# Antibody mutations against a DUF1488 protein

The target is a DUF1488 domain-containing protein from Burkholderiaceae.

Target sequence: MTPNSLRLTAPVVTDSDSIRFSAYAPGWGYTAYALSAETLRQRLGAADASPQQLLLAFELGKQRLMRAIEQRITNASHGERVTLTPDDLR

Starting antibody Fv, numbered sequentially along each chain: VH: QVQLQESGPGLVKPSETLSLTCSVSGASVDDYPLIWIRQPAGKGLEWIGRFYEELGPSYNPSLRSRVTMSVDTSKNQFSLKLTSVTAADTAVYYCARGPLGFDISGTLDYWGQGTLVTVSS VL: DIQMTQSPATLSASVGDRVSITCRASQSISFFLAWYQQKPGKAPKLLIYKASTLQSGVPSRFSGSGSGSEFTLTISSLQPDDFAIYYCQQTRSSPYTFGQGTKVEIK

Folding the sequences together gives this model.
């Protein structure tokens, strides 16, 4: 049930120094995610919590994010945004 | 508890613009997809479009050239504009909210009460 | 666009009857189908999503089945509160189209 054509939307930096984005695929719908600045710094190489660093870390870490999401995609359907943790990005 | 309430004029003249507002309480307009649906008297439901910032707007192709949706986060409101209306646009208009998740996305789990808009001279 | 066709258009039944409504999609939509109930003057209410998963608060006499292009809503023992119009909706791809509705009315 894992889609082969998963896409991530462009991230949006929030007021709480995190990013929001969604994963979607034709015939699979969409589901929503958040990453804290701390997780982006710890796992994806953001140098600080500036919007530029958070967005850069997201872009460079896209493949790791896609793998993490693919592993969760059938397990997290409660209708709510999922916050990815550092453990999700090992 | 999430609540949705439609408001706007009940009567619109042909060729003018229909404008509706959905006031949302219990959740932010940013957090979930928001949808407009309409239903002509005694007829079925027509999906007009969805606004969800992360995915961008998605409009029914049959209405796309005339439809604009937007949100006002400071007022926590979701709006519909439909231009160049005719009698065929007379309907009850509902705002609704959808959940997040691949297996439930696209469904409408919260609905407003609906507001009748009549297009007549 | 994916077209959704419901049958029958009208269903007459008595309290206690088992009733079924069919919804067909013009192409495969996998399990991405929802069912709604609408009473006069009210907004629709979500009953079932993912073809067979009951929404919270919906009585267990409602059930859904099917996959691909053919789906069924079943009410196992019709109650007075169940006389309404029922709509299916495909949730596979935008625009998320509805069936034309099935009216369940008292015999």

All structures and binding effects here are computed predictions, not experimental findings.

## Heavy-chain D30T + L100I

What follows from threonine in CDR-H1 and isoleucine in CDR-H3?

Prediction: Affinity decreases, so the starting design remains the parent sequence. Heavy-chain T30 only grazes target R20, where aspartate has no lasting contact. Heavy-chain I100 keeps leucine's backbone hydrogen bond to target G79, but its packing shifts from E80 and R81 toward T31. Branching near the backbone may fit poorly here, though either mutation could be responsible.

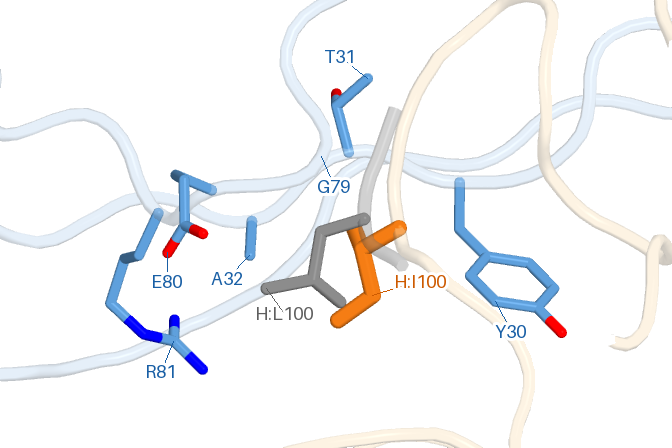
Heavy-chain L100I near target T31, G79, E80 and R81, with the old side chain gray, the new one orange and the target blue. Here and below, any dashes link polar atoms that lie close in one sampled model; the text goes by what most predictions agree on, which may be fewer bonds.

## Heavy-chain Y52K + S105P

How do lysine in CDR-H2 and proline in CDR-H3 fare?

Prediction: Affinity decreases sharply, and the parent sequence stays. No reliable binding geometry emerges. In the parent, heavy-chain Y52 hydrogen-bonds to target S22, and heavy-chain S105 to the backbone of target Y30. Lysine may be repelled by nearby target arginines, while proline removes a hydroxyl and constrains the loop.

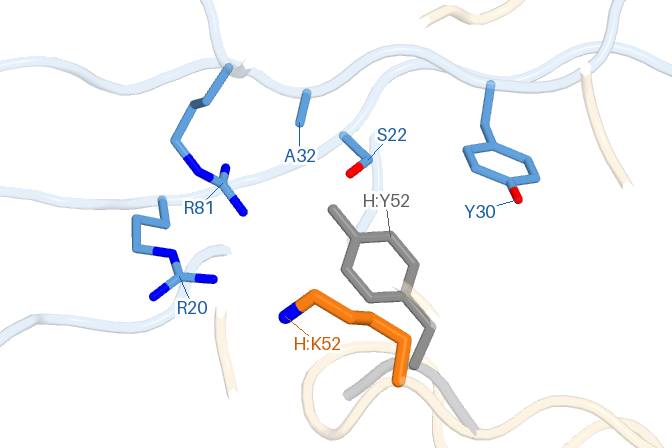
Heavy-chain Y52K, overlaid on the parent's pose, near target R20, S22 and R81.

## Heavy-chain L100W + light-chain R92L

What happens with tryptophan in CDR-H3 and leucine in CDR-L3?

Prediction: The pair strongly destabilizes the complex and is discarded. The model cannot place this candidate with confidence. Heavy-chain L100 sits among target Y30, A32, E80 and R81, where tryptophan may be too bulky. Light-chain R92 rests against target G27, so its replacement could also matter.

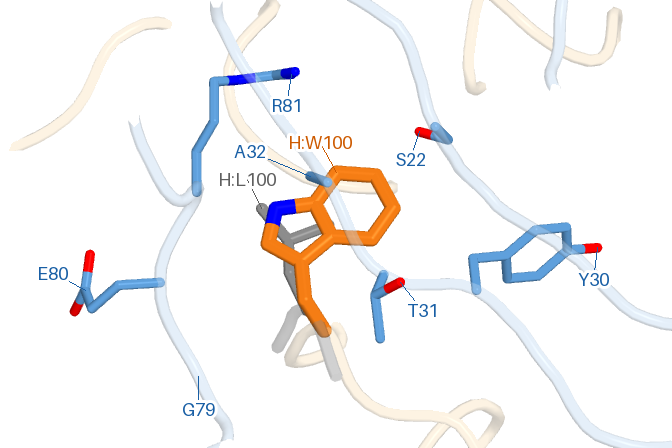
Heavy-chain L100W near target Y30, A32, E80 and R81.

## Heavy-chain G101S + G106N

What if two CDR-H3 glycines acquire polar side chains?

Prediction: Affinity increases, and this candidate becomes the parent sequence. Both glycines hydrogen-bond to target Y30 through their backbones. In their place, heavy-chain S101 bonds to the backbone of target G79, while heavy-chain N106 brushes target G29 and Y30. Heavy-chain L100 also gains a backbone bond to target A32. The new side chains may steady the loop, but their contributions cannot be separated.

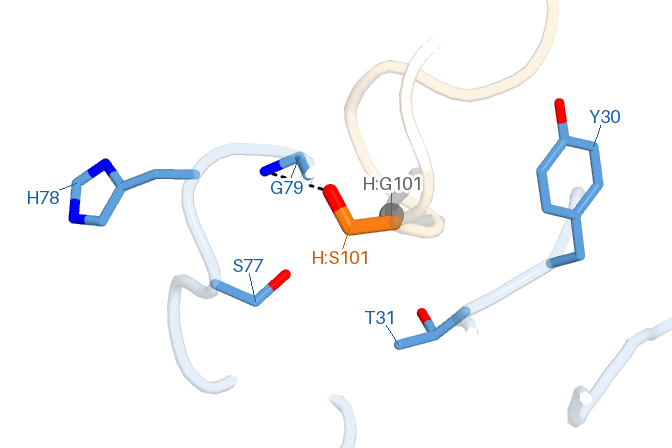
Heavy-chain G101S near target Y30 and G79.

## Heavy-chain N106T

Can threonine replace asparagine at this CDR-H3 position?

Prediction: Affinity decreases steeply, so asparagine is kept. Its faint contact with target G29 and Y30 disappears, and heavy-chain P99 loses its contacts with target Y30 and G79. So large an effect from a marginal contact suggests that position 106 helps shape the loop.

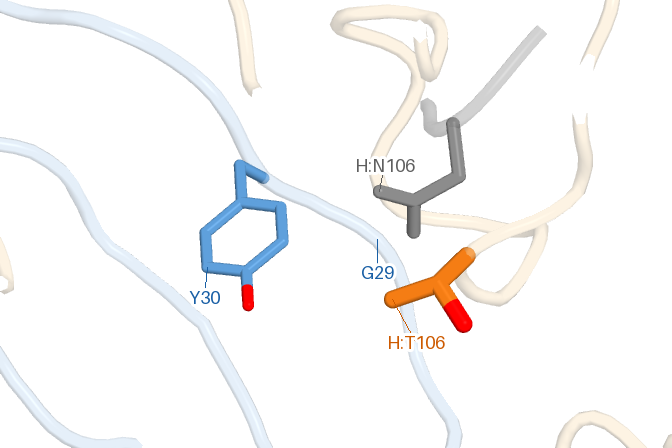
Heavy-chain N106T near target G29 and Y30.

## Heavy-chain P33D

What does aspartate do in place of a CDR-H1 proline?

Prediction: It greatly destabilizes the complex, and the parent sequence stands. The binding arrangement becomes uncertain. Heavy-chain P33 packs against target Y30, and aspartate probably sacrifices both a compact nonpolar surface and backbone rigidity.

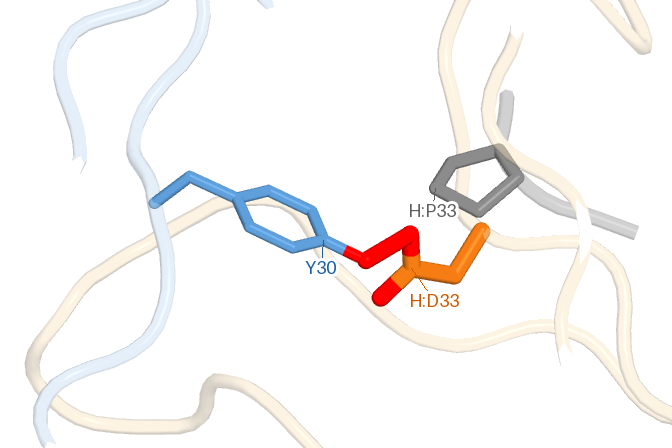
Heavy-chain P33D beside target Y30.

## Heavy-chain P33F + light-chain F32T

How does phenylalanine in CDR-H1 combine with threonine in CDR-L1?

Prediction: A large decrease in affinity leaves the parent sequence in place. No dependable pose is found. Phenylalanine may crowd target Y30, where heavy-chain P33 fits, while threonine removes the light-chain ring that lies against target W28. Either could account for the loss.

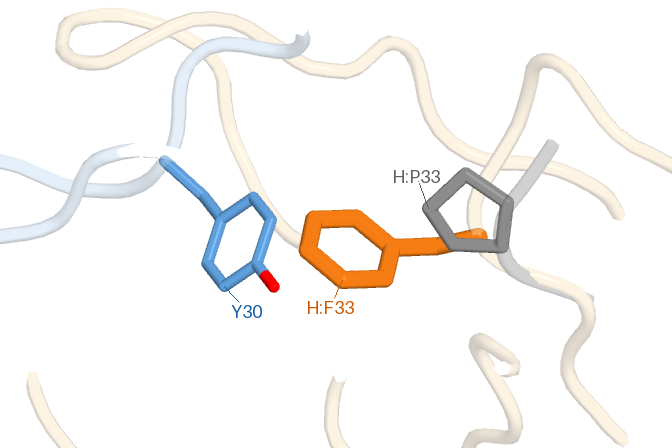
Heavy-chain P33F beside target Y30.

## Heavy-chain E54D

What comes of shortening an acidic CDR-H2 side chain?

Prediction: The mutation stabilizes the complex and is carried forward. Glutamate forms a salt bridge with target R81 but only packs against R20. Aspartate forms salt bridges with both, and still hydrogen-bonds to target S22, though no longer to its backbone. The shorter chain appears to position the charge better between the arginines. Elsewhere, heavy-chain R50 gains a hydrogen bond to target Y30.

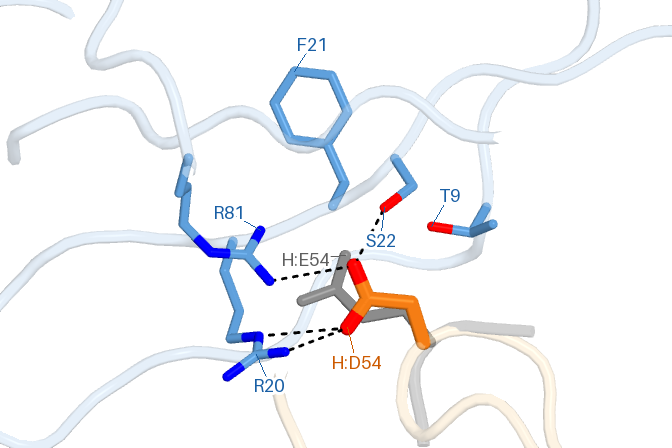
Heavy-chain E54D among target R20, F21, S22 and R81.

## Heavy-chain D30L + light-chain F32L

What is the effect of leucine in both CDR-H1 and CDR-L1?

Prediction: Affinity decreases markedly, and neither mutation is adopted. Heavy-chain L30 preserves the backbone hydrogen bond to target R20, although the negative charge is gone. Light-chain F32 packs against target G27 and W28, whereas leucine only skims G27. Heavy-chain N106 also loses the bond it makes to the target W28 backbone in the current parent. Lost aromatic packing is a plausible cause.

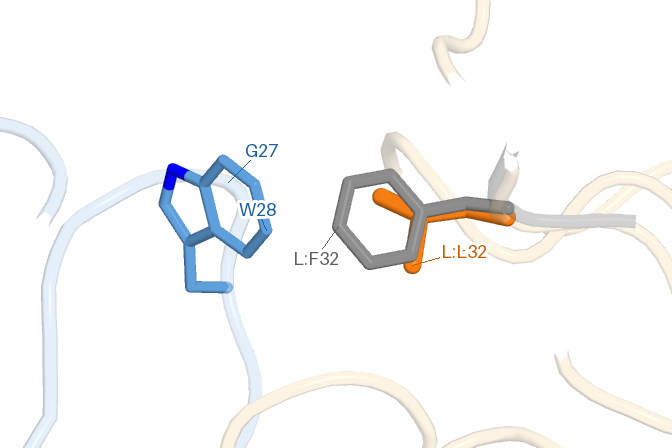
Light-chain F32L near target G27 and W28, with the parent overlaid on the new pose.

## Heavy-chain D30S + Y52N

How do serine in CDR-H1 and asparagine in CDR-H2 perform?

Prediction: Together they severely destabilize the complex, so the parent sequence is retained. The candidate has no trustworthy pose. Heavy-chain Y52 hydrogen-bonds to target S22 while packing against Y30, a span that asparagine probably cannot cover. Serine also removes a negative charge near target R20.

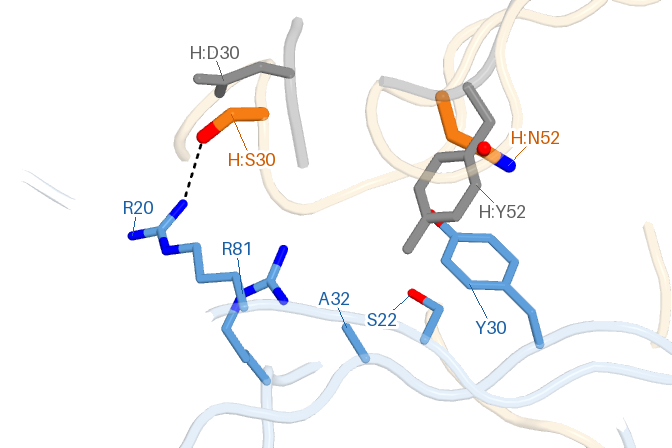
Heavy-chain D30S + Y52N near target R20, S22 and Y30.

## Heavy-chain L55Y + S105V

What results from tyrosine in CDR-H2 and valine in CDR-H3?

Prediction: Affinity decreases substantially, and the candidate is dropped. Its placement is unresolved. Heavy-chain L55 nestles against target T9, Y24 and Y30, where a rigid ring may not fit. Valine lacks the hydroxyl with which heavy-chain S105 now bonds to the target G27 backbone.

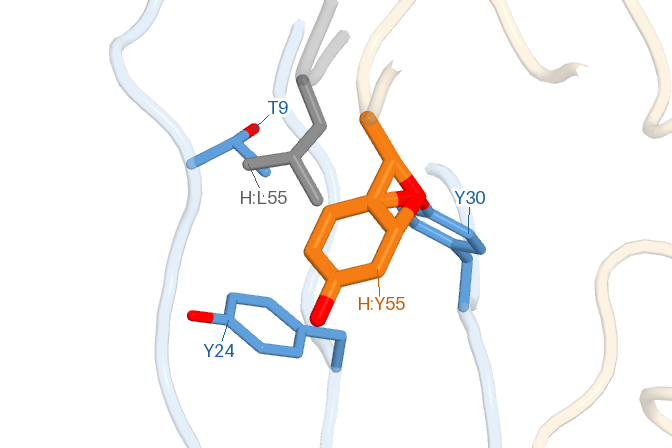
Heavy-chain L55Y near target T9, Y24 and Y30.

## Heavy-chain S105Q + light-chain R92L

What changes with glutamine in CDR-H3 and leucine in CDR-L3?

Prediction: The complex is strongly destabilized, and the parent sequence stays. Heavy-chain Q105 hydrogen-bonds to the backbone of target W28 and Y30 instead of G27. Light-chain L92 hardly reaches target G27, losing arginine's backbone bond to it, and heavy-chain R50 releases target Y30. Glutamine's new bonds apparently do not offset these losses.

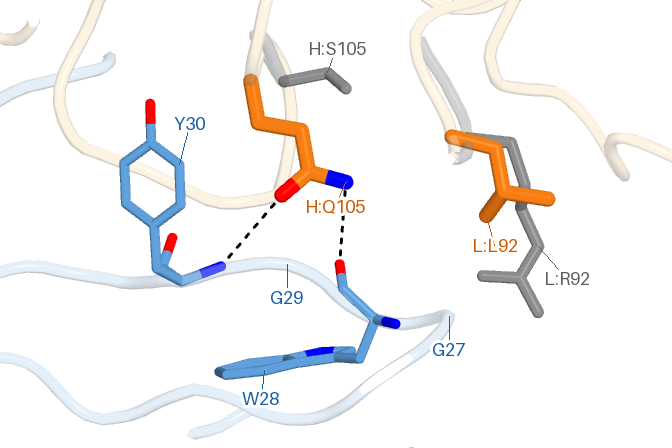
Heavy-chain S105Q + light-chain R92L near target G27, W28 and Y30, with the parent overlaid on the new pose.

## Heavy-chain R50M + L100W

How does methionine in CDR-H2 pair with tryptophan in CDR-H3?

Prediction: Affinity decreases sharply, so both are set aside. The model settles on no convincing arrangement. Methionine cannot reproduce the hydrogen bond from heavy-chain R50 to target Y30. Tryptophan may again crowd the site by target G79 and E80, although it is never tested alone.

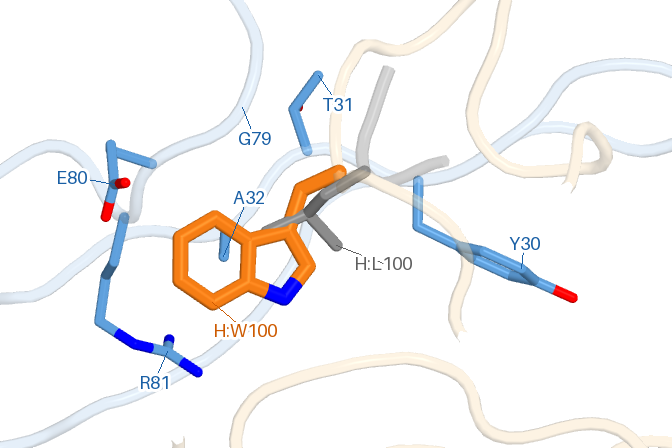
Heavy-chain L100W near target Y30, G79 and E80.

## Heavy-chain S105A

What happens when this CDR-H3 serine loses its hydroxyl?

Prediction: The mutation greatly destabilizes the complex, and serine stays. Alanine packs against target W28 but cannot make the hydrogen bond to the G27 backbone. This isolated change suggests that the hydroxyl matters, consistent with the losses in candidates carrying proline, valine or the longer glutamine here.

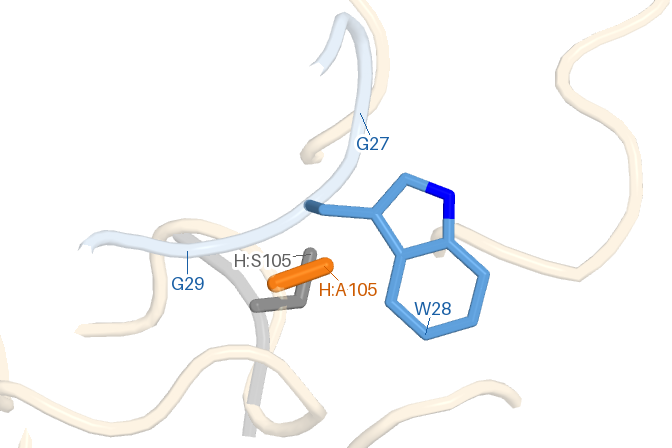
Heavy-chain S105A near target G27 and W28.

## Heavy-chain N106V

How does valine behave at this CDR-H3 position?

Prediction: A steep decrease in affinity leaves the parent sequence unchanged. No well-defined pose remains. Valine cannot supply asparagine's hydrogen bond to the target W28 backbone. Like threonine, it also branches close to the main chain, which may distort the loop.

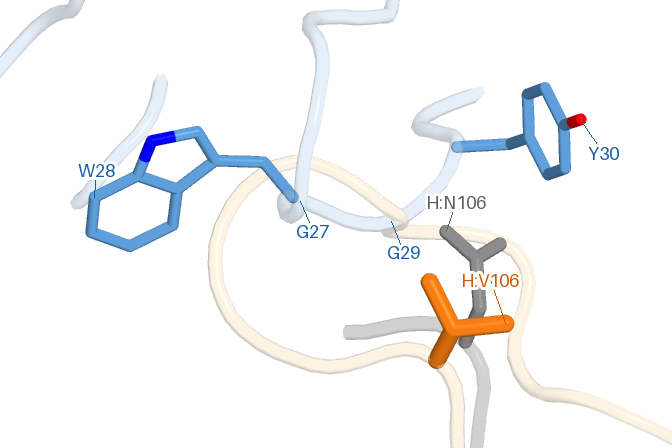
Heavy-chain N106V, overlaid on the parent's pose, near target W28, G29 and Y30.

## Heavy-chain D103G + N106Q

What do glycine and glutamine do together in CDR-H3?

Prediction: Affinity decreases greatly, and the pair is not kept. Heavy-chain D103 only grazes target W28 and H78, whereas glycine forms a backbone bond with W28. Heavy-chain Q106 bonds to target Y30 instead of the W28 backbone. Meanwhile, heavy-chain F102 and S105 lose their bonds to target G29 and G27, respectively. Added flexibility or length may shift the loop out of alignment.

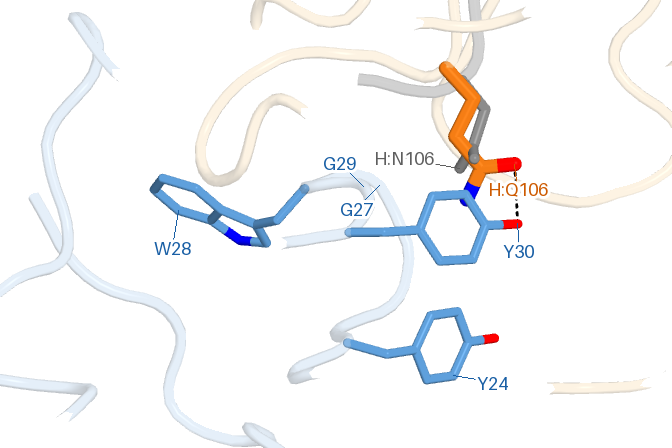
Heavy-chain N106Q near target G27, W28, G29 and Y30.

## Heavy-chain L55M + P99T

What follows from methionine in CDR-H2 and threonine in CDR-H3?

Prediction: Affinity increases, making this the new parent sequence. Heavy-chain M55 keeps leucine's packing against target Y24 and Y30 but leaves T9. Heavy-chain T99 lightly touches target Y30, where the parent's proline has no persistent contact, and heavy-chain P33 stops packing against that residue. The contacts do not explain the gain or show which mutation provides it.

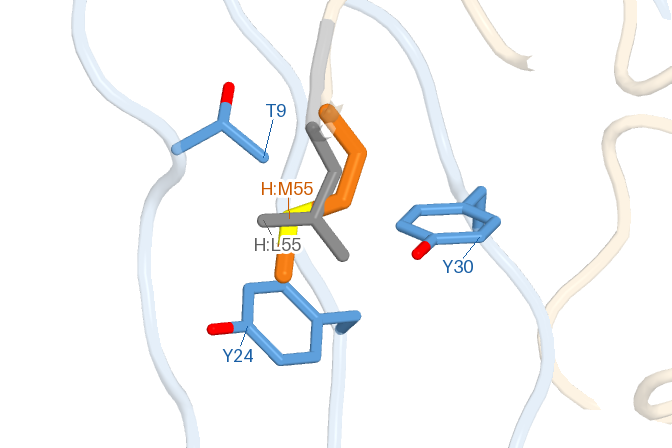
Heavy-chain L55M near target T9, Y24 and Y30.

## Light-chain Y96W

What is the effect of a larger aromatic ring in CDR-L3?

Prediction: It destabilizes the complex, so tyrosine is retained. Neither residue makes sustained contact with the target, leaving the result unexplained by the interface. Tryptophan might disturb packing between the antibody's chains.

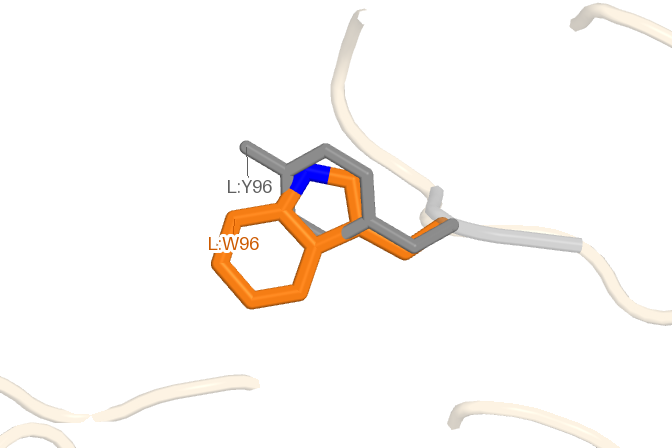
Light-chain Y96W, with no target residue close enough to be drawn.

## What this target wants from a binder

The best design carries heavy-chain E54D + L55M + P99T + G101S + N106 in place of G106. It has a confidently modelled interface and a far higher predicted affinity than the start.

Final sequence: VH: QVQLQESGPGLVKPSETLSLTCSVSGASVDDYPLIWIRQPAGKGLEWIGRFYEDMGPSYNPSLRSRVTMSVDTSKNQFSLKLTSVTAADTAVYYCARGTLSFDISNTLDYWGQGTLVTVSS VL: DIQMTQSPATLSASVGDRVSITCRASQSISFFLAWYQQKPGKAPKLLIYKASTLQSGVPSRFSGSGSGSEFTLTISSLQPDDFAIYYCQQTRSSPYTFGQGTKVEIK

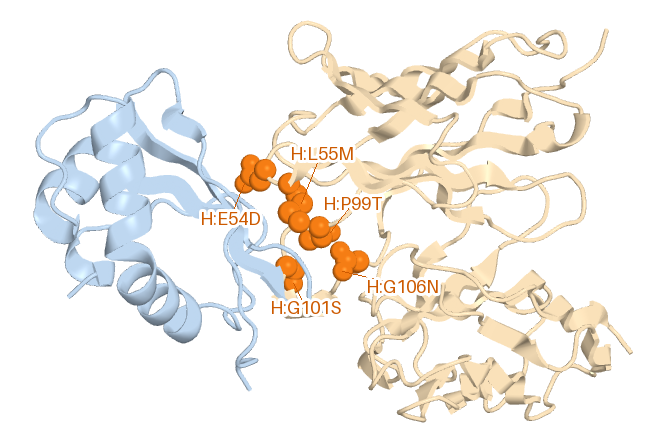
The final complex, with the target pale blue, the antibody pale orange and the mutated side chains as orange spheres.

At target R20 and R81, the predictions favor negative charge. Heavy-chain D31 pairs with R20, and heavy-chain position 54 reaches both arginines better with aspartate than with glutamate.

Along the target loop from G27 to Y30, they favor precisely placed hydrogen bonds. Heavy-chain S105 and N106 use short polar side chains to meet the target backbone, while heavy-chain S101 and F102 and light-chain R92 use their own backbones.

Around the target's aromatic residues, they favor close packing. Light-chain F31 and F32 lie against target W28, and heavy-chain F102 sits among target P3, L6, A25, W28 and I73. Target Y30 meets the ring of heavy-chain Y52, the flexible nonpolar chain of M55 and a hydrogen bond from R50. Heavy-chain L100 fills the space by target A32, G79 and E80.

The clearest changes to avoid, each tested alone, are removing the hydroxyl at heavy-chain 105, placing threonine or valine at 106, and putting aspartate at 33. Paired mutations also argue, less directly, against large rings at heavy-chain 33, 55 and 100, and against giving up the rings of heavy-chain Y52 and light-chain F32.